Sequence changes in a 63-residue minibinder modelled against a bacterial BLUF domain

The target was a BLUF domain-containing protein from Gammaproteobacteria, a member of a family that senses blue light through a bound flavin. The sequence used may represent one domain of a longer protein.

Target sequence: MAAGIEGPSDDMTAFEDYAPDALVRAAFCSEANFSSWADPRGVELEISRIMYPAPRLQADALAGGIFHYGNRYFLQCVEGPREAVEAIYRRNLDDVRHRNTELLVVEPIQQRMFPENTMNYVSMRRQLLELLDRHGIGEFDPYRITSGMLEEFLQMYAETHR

The modelled site was formed by helical residues Glu44, Leu45, Ile47, Ser48, Arg49, Met51 and Arg125, the strand residue Tyr69, and loop residues Arg41, Tyr52, Thr118, Met119, Asn120, Tyr121 and Ser123. It therefore combined a greasy patch with aromatic rings, an acidic residue at Glu44 and a basic edge at Arg125, which the neighbouring Arg126 extended.

Starting binder sequence: MSLEEEVKELVEEQSEIHKKKGGSPNNVREFADDKIEEKLGDDDEAIEKLKKIFKEEVKKLFQ

The starting binder placed helices 1 and 2 across this site. On helix 1, Ile17 packed against target Leu45, and Gln14 hydrogen-bonded to Ser48 and to the backbone of Glu44. On helix 2, Asn27 hydrogen-bonded to Tyr52 and to the backbone of Met119 and Tyr121, Phe31 packed against Glu44, Ile47, Met51 and Tyr121, and Asp34 formed a salt bridge with Arg125. None of the effects described here has been tested at the bench: structures and outcomes alike are computed. Each mutant was compared with the reference, meaning the best-ranked design at that point, which was at first the starting binder.

The first mutant carried Asp42Phe, in the loop after helix 2. Asp42 only grazed target Arg126. The edit was predicted to impair binding severely, and the reference was kept. The model could not place this mutant with confidence, so no new contacts can be described. The loss of a negative charge near a basic residue may have contributed.

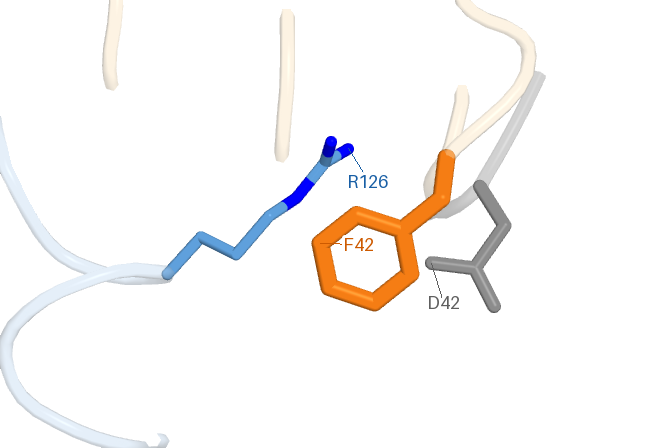
Close-up of the binder edit Asp42Phe near target Arg126, with the old side chain in gray, the new one in orange and target residues in blue. Here and below, any dashes link polar atoms that lie close in one sampled model; the discussion ignores those that don't recur across predictions.

The second mutant carried Glu37Arg on helix 2. Glu37 lay at the margin of the interface, lightly touching target Ser123, Arg125 and Arg126. By the model, this mutant was far less likely to bind, and the reference stayed unchanged. Again no reliable placement was obtained. The edit set a positive charge beside two arginines, and repulsion between them is a plausible cause.

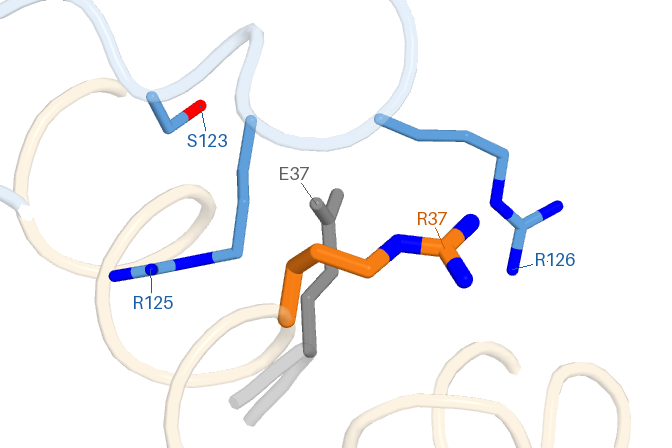
The binder edit Glu37Arg, laid onto the pose of the earlier design, with target Ser123, Arg125 and Arg126.

The same position was then changed to a neutral, nonpolar residue, Glu37Leu, with the same light contacts to Ser123, Arg125 and Arg126 at stake. This edit too was predicted to diminish binding greatly, and it was not carried forward. The model gave no trustworthy pose. As leucine brings no positive charge, repulsion cannot account for both results; the loss of glutamate's negative charge near the arginines would fit both.

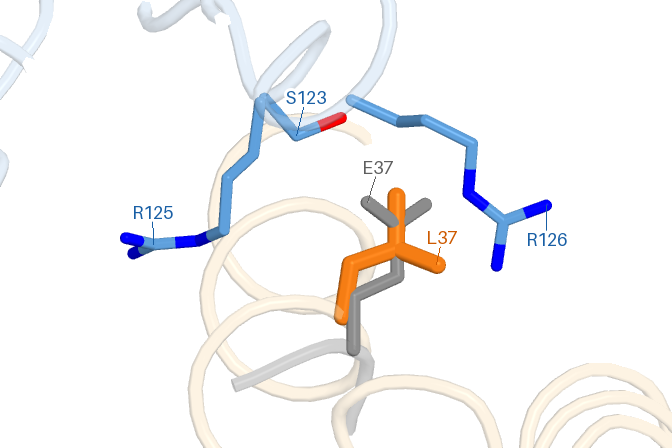
The binder edit Glu37Leu, laid onto the pose of the earlier design, with target Ser123, Arg125 and Arg126.

Attention then moved to helix 1 and the edit Ile17Phe. Ile17 packed against a single target residue, Leu45. The mutant was predicted to improve binding by a large margin and became the new reference, so Phe17 was carried forward. Phe17 packed against Leu45, Ser48, Arg49 and Tyr52, and the neighbouring His18 gained a hydrogen bond to Ser48. The larger aromatic side chain probably covered more of the target surface than isoleucine could.

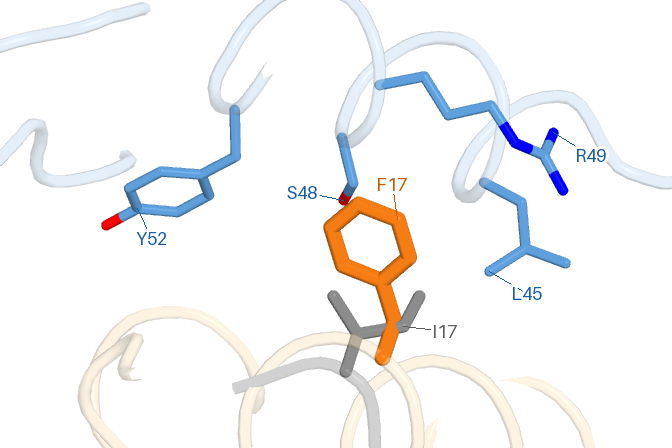
Close-up of the binder edit Ile17Phe with target Leu45, Ser48, Arg49 and Tyr52.

A Phe17Tyr mutant kept the aromatic ring but added a hydroxyl group, at a position that now contacted Leu45, Ser48, Arg49 and Tyr52. It was less likely to bind, by the model, and Phe17 was retained. Tyr17 still packed against Leu45, Ser48 and Arg49, but its packing against Tyr52 gave way to a hydrogen bond to the Tyr52 backbone. The added polarity may have suited this largely packed position poorly, even with a new hydrogen bond.

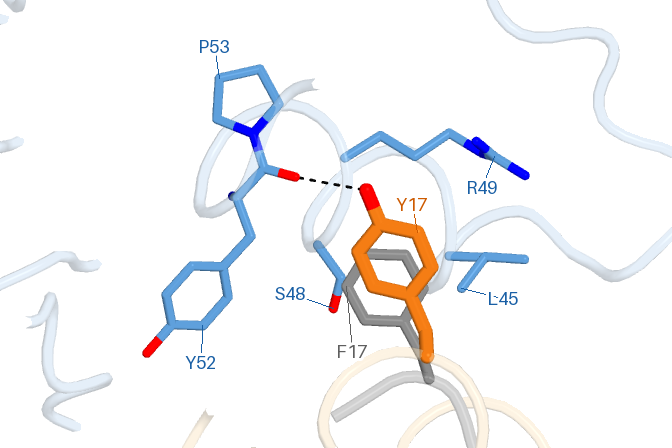
Close-up of the binder edit Phe17Tyr with target Leu45, Ser48, Arg49, Tyr52 and Pro53.

The following mutant combined three edits on helix 1, Glu13Arg/Phe17His/Lys20Arg. In the reference, Glu13 packed against target Leu45, Phe17 made its four packing contacts, and Lys20 had no lasting contact with the target. Together the edits were predicted to impair binding severely, and none was kept. Arg13 still packed against Leu45 and hydrogen-bonded to the backbone of Arg41, whereas His17 retained only Leu45. Arg20 remained without contact. Elsewhere, Asn27 gained packing against Met51, while His18 lost its hydrogen bond to Ser48 and Phe31 its packing against Glu44. The reduced reach of the smaller, more polar His17 may have mattered, but the edits were not separated.

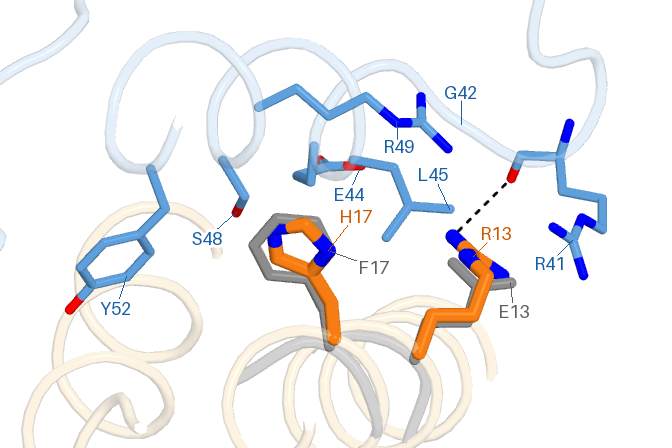
Close-up of the binder edits Phe17His and Glu13Arg with target Arg41, Gly42, Glu44, Leu45, Ser48, Arg49 and Tyr52.

Another triple mutant carried Gln14Met/Phe17Leu/Asp42Glu. Gln14 packed against target Glu44 and hydrogen-bonded to its backbone and to Ser48; Phe17 held its four-residue patch; Asp42 touched Arg126 only marginally. This combination was predicted to diminish binding, and the reference was again unchanged. Met14 packed against Glu44 and Leu45 but made no hydrogen bonds, Leu17 kept only Ser48 and Arg49, and Glu42 had no lasting contact. Phe31 gained packing against Met51. Lost polar contacts at position 14 and lost packing at position 17 are both possible causes, and the mutant cannot distinguish them.

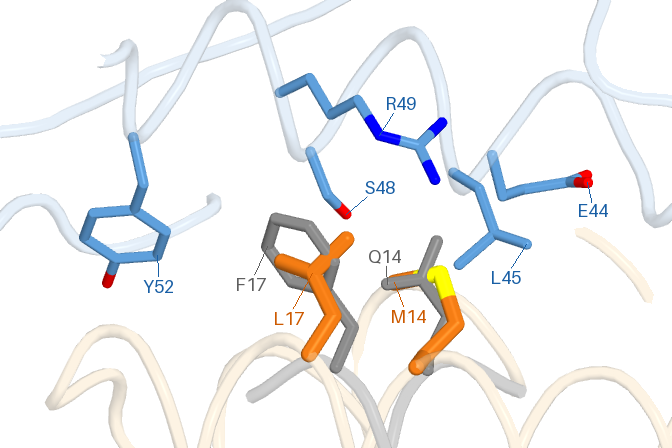
Close-up of the binder edits Phe17Leu and Gln14Met with target Glu44, Leu45, Ser48, Arg49 and Tyr52.

On helix 2, the edit Glu38Pro replaced a residue that packed against target Arg125. The mutant was much less likely to bind, by the model, and Glu38 was kept. Pro38 made no lasting contact, and Gly41 lost the hydrogen bond that its own backbone had formed with Arg126. Proline is generally a poor fit within a helix, so a local disturbance of the binder is a reasonable inference.

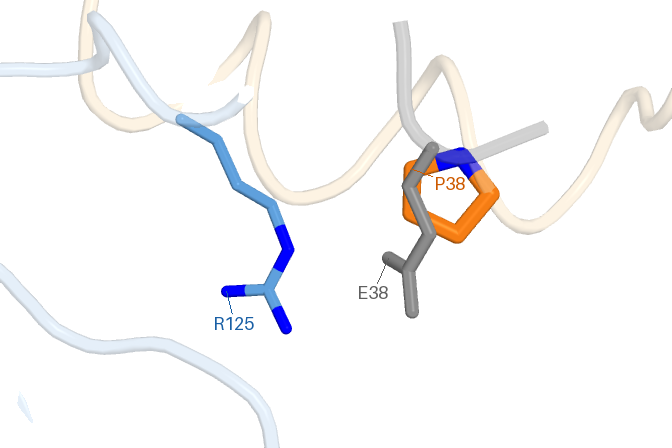
Close-up of the binder edit Glu38Pro with target Arg125.

Phe31Met addressed the middle of helix 2, where Phe31 packed against target Glu44, Ile47 and Tyr121. The edit was predicted to improve binding, and Met31 entered the reference. Met31 packed against the same three residues. The contacts therefore do not explain the gain; they show only that an unbranched, nonpolar side chain could serve in place of the aromatic ring.

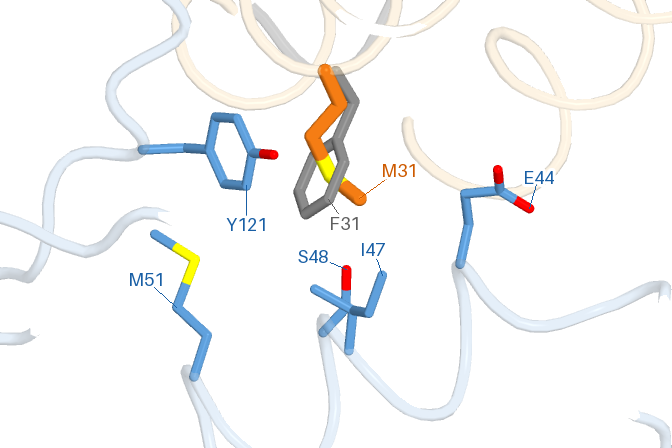
Close-up of the binder edit Phe31Met with target Glu44, Ile47, Ser48, Met51 and Tyr121.

Lys59Glu reversed a charge on helix 3, at a residue with no lasting contact with the target. Predicted binding was essentially unchanged, and Lys59 was retained. Glu59 made no contact either, which is consistent with a position outside the interface.

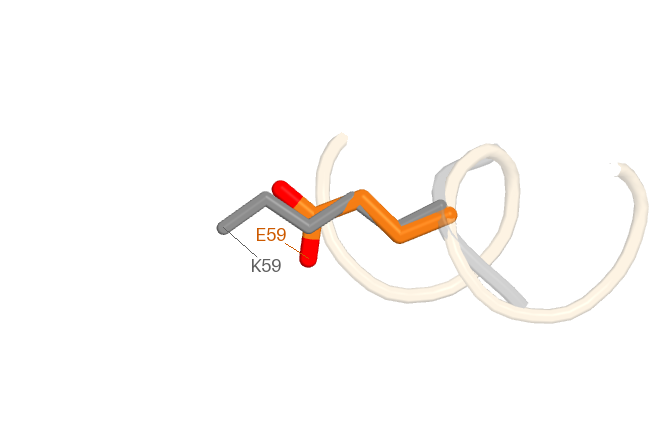
Close-up of the binder edit Lys59Glu, with no target residue close enough to be drawn.

Gln14Asn shortened the side chain at position 14 while keeping its amide. Gln14 packed against target Glu44 and hydrogen-bonded to the Glu44 backbone and to Ser48. The mutant was more likely to bind, by the model, and Asn14 was carried forward. Asn14 kept the hydrogen bond to Ser48 and the packing against Glu44, gained packing against Leu45, and gave up the hydrogen bond to the Glu44 backbone. His18 also came to pack against Ser48, while Glu13 lost its packing against Leu45. The shorter amide may have allowed a better balance of packing and polar contact here.

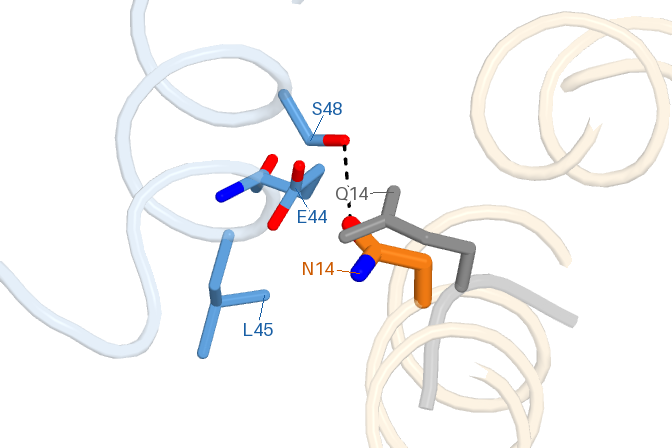
Close-up of the binder edit Gln14Asn with target Glu44, Leu45 and Ser48.

Gly22Trp placed the largest natural side chain in the loop between helices 1 and 2, where Gly22 came only marginally near target Thr118. Binding was predicted to be strongly impaired, and Gly22 stayed. The model offered no dependable pose from which to read contacts. The sheer size of tryptophan, where there had been no side chain, is the likeliest difficulty.

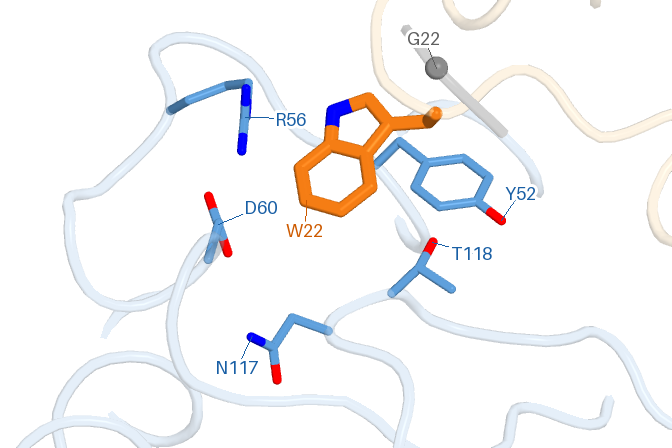
Close-up of the binder edit Gly22Trp with target Tyr52, Arg56, Asp60, Asn117 and Thr118.

Asn27Gln lengthened an amide side chain at the start of helix 2. Asn27 packed against target Met51 and Tyr121 and hydrogen-bonded to Tyr52 and to the backbone of Met119 and Tyr121. The edit was predicted to diminish binding greatly, and Asn27 was kept. Gln27 retained only the hydrogen bond to the Tyr121 backbone and packed against Asn120 instead. Since the chemical group was the same, the extra length probably prevented it from reproducing the original contacts.

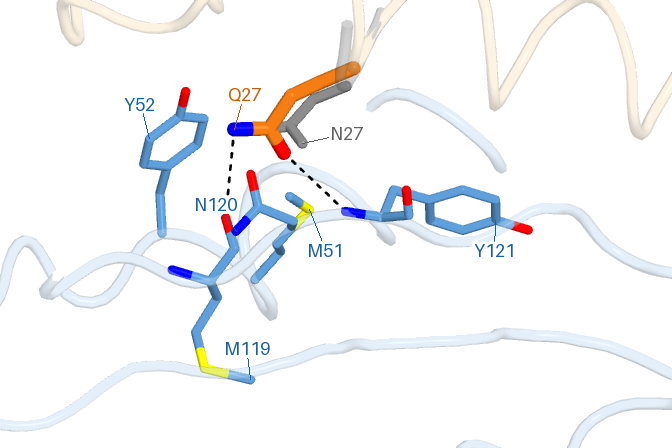
Close-up of the binder edit Asn27Gln with target Met51, Tyr52, Met119, Asn120 and Tyr121.

Ala46Leu enlarged a nonpolar residue on helix 3 that had no lasting contact with the target. The mutant was predicted to bind about as well as the reference, which was left as it was. Leu46 also made no contact, although Asn27 lost its hydrogen bond to the Met119 backbone. The position seems to lie too far from the target for added size to help directly.

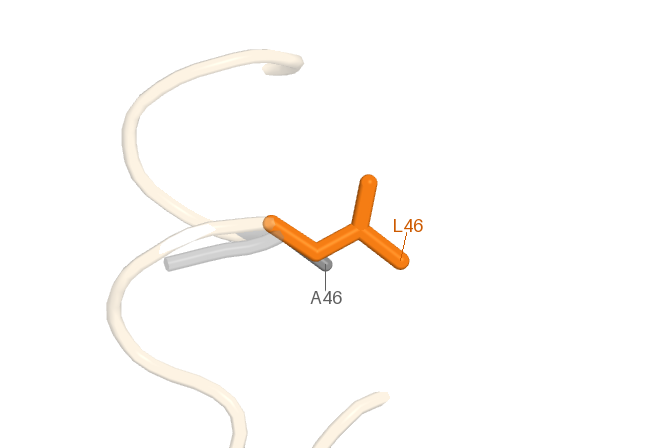
Close-up of the binder edit Ala46Leu, with no target residue close enough to be drawn.

A further triple mutant joined Phe17Tyr/Lys21Arg/Asp34Lys. Phe17 packed against its four target residues, Lys21 packed against Tyr52, and Asp34 packed against Tyr121 and Ser123 with a hydrogen bond to Tyr121. The combination was predicted to impair binding severely, and all three edits were dropped. The binder shifted in its modelled pose, and none of the three new side chains kept a lasting contact. Asn27 lost its packing against Met51, Glu30 its hydrogen bond to the Ser123 backbone, and Met31 its packing against Ile47. Phe17Tyr alone had been less damaging, so the other edits probably added to the loss; a lysine at position 34, near Arg125, is one candidate.

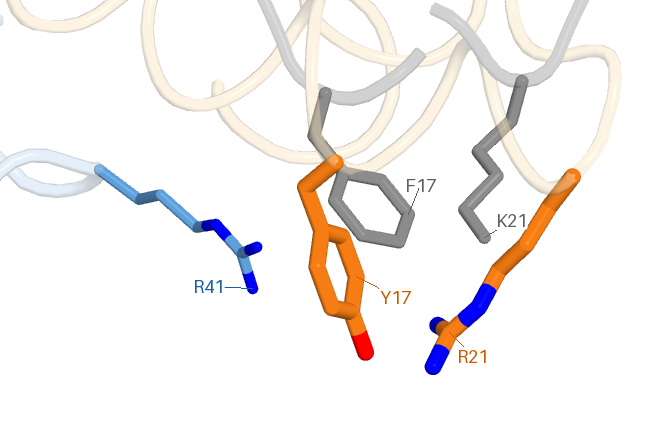
Close-up of the binder edits Phe17Tyr and Lys21Arg near target Arg41, with the old binder laid onto the new pose.

Lys21Glu tested the opposite charge at position 21, where Lys21 packed against target Tyr52. No meaningful change in binding was predicted, and Lys21 was retained. Glu21 packed against Tyr52 as well, which suggests that the sign of the charge mattered little at this position.

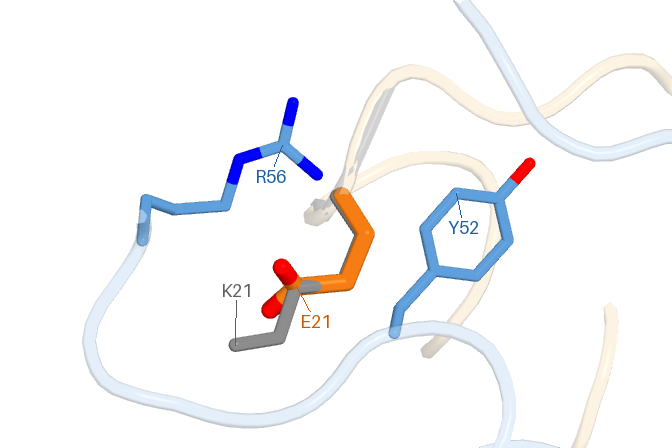
Close-up of the binder edit Lys21Glu with target Tyr52 and Arg56.

The next mutant combined Leu10Met/Glu13Asp/Glu30Leu. Leu10 packed against target Glu44, Glu13 only brushed Leu45, and Glu30 packed against Tyr121 and Ser123 while hydrogen-bonding to the side chain and backbone of Ser123. Together the edits were predicted to boost binding, and all three were carried forward. Met10 still packed against Glu44, Asp13 packed against Arg41 and Leu45, and Leu30 kept its packing but lost both hydrogen bonds. Asp34 exchanged its packing against Ser123 for a hydrogen bond to it, Lys35 gained packing against Glu44, and Asn27 lost its hydrogen bond to the Met119 backbone. An acidic Asp13 close to basic Arg41 is a favorable pairing, but the gain cannot be assigned to any one edit.

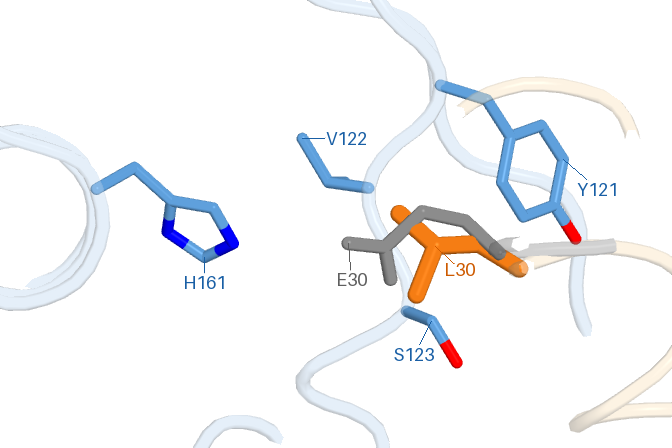
Close-up of the binder edit Glu30Leu with target Tyr121, Val122, Ser123 and His161.

That mutant was the best design overall, and its predicted binding was far better than that of the starting binder. It carried Leu10Met, Glu13Asp, Gln14Asn, Ile17Phe, Glu30Leu and Phe31Met.

Final binder sequence: MSLEEEVKEMVEDNSEFHKKKGGSPNNVRLMADDKIEEKLGDDDEAIEKLKKIFKEEVKKLFQ

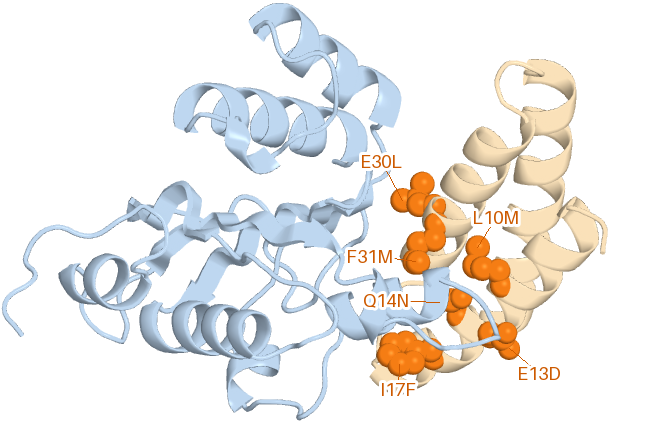
The whole final complex, with the target in pale blue, the binder in pale orange and the side chains that differ from the start as orange spheres.

Taken together, the predictions favored a binder that fills the target's greasy patch from two helices and places a few well-fitted polar groups around it. Position 17 called for phenylalanine, which covered Leu45, Ser48, Arg49 and Tyr52. Isoleucine and tyrosine each ranked lower in direct comparison, while histidine and leucine appeared only in unsuccessful combinations. At position 31, facing Glu44, Ile47 and Tyr121, methionine was preferred to phenylalanine, so a larger aromatic group was not better everywhere.

The polar positions depended on length as well as chemistry. Asparagine was favored over glutamine at position 14, beside Glu44, Leu45 and Ser48, and much more strongly at position 27, beside Met51, Tyr52 and Tyr121. Near Arg125 and Arg126, the predictions favored keeping the acid at position 37, where both arginine and leucine were strongly disfavored. They also favored keeping Asp42 over phenylalanine and Glu38 over proline. Asp34, which bonded to Tyr121, Ser123 and Arg125 in the final model, also seems worth keeping, although its replacement by lysine was tried only alongside other edits. Methionine at 10, aspartate at 13 and leucine at 30 were supported as a group, not individually.

The edits to avoid, on this evidence, were a bulky residue at Gly22, proline at position 38, and the loss of acidic charge at position 37. Position 21 accepted either charge while packing against Tyr52, and the single edits tried at positions 46 and 59, away from the target, changed little.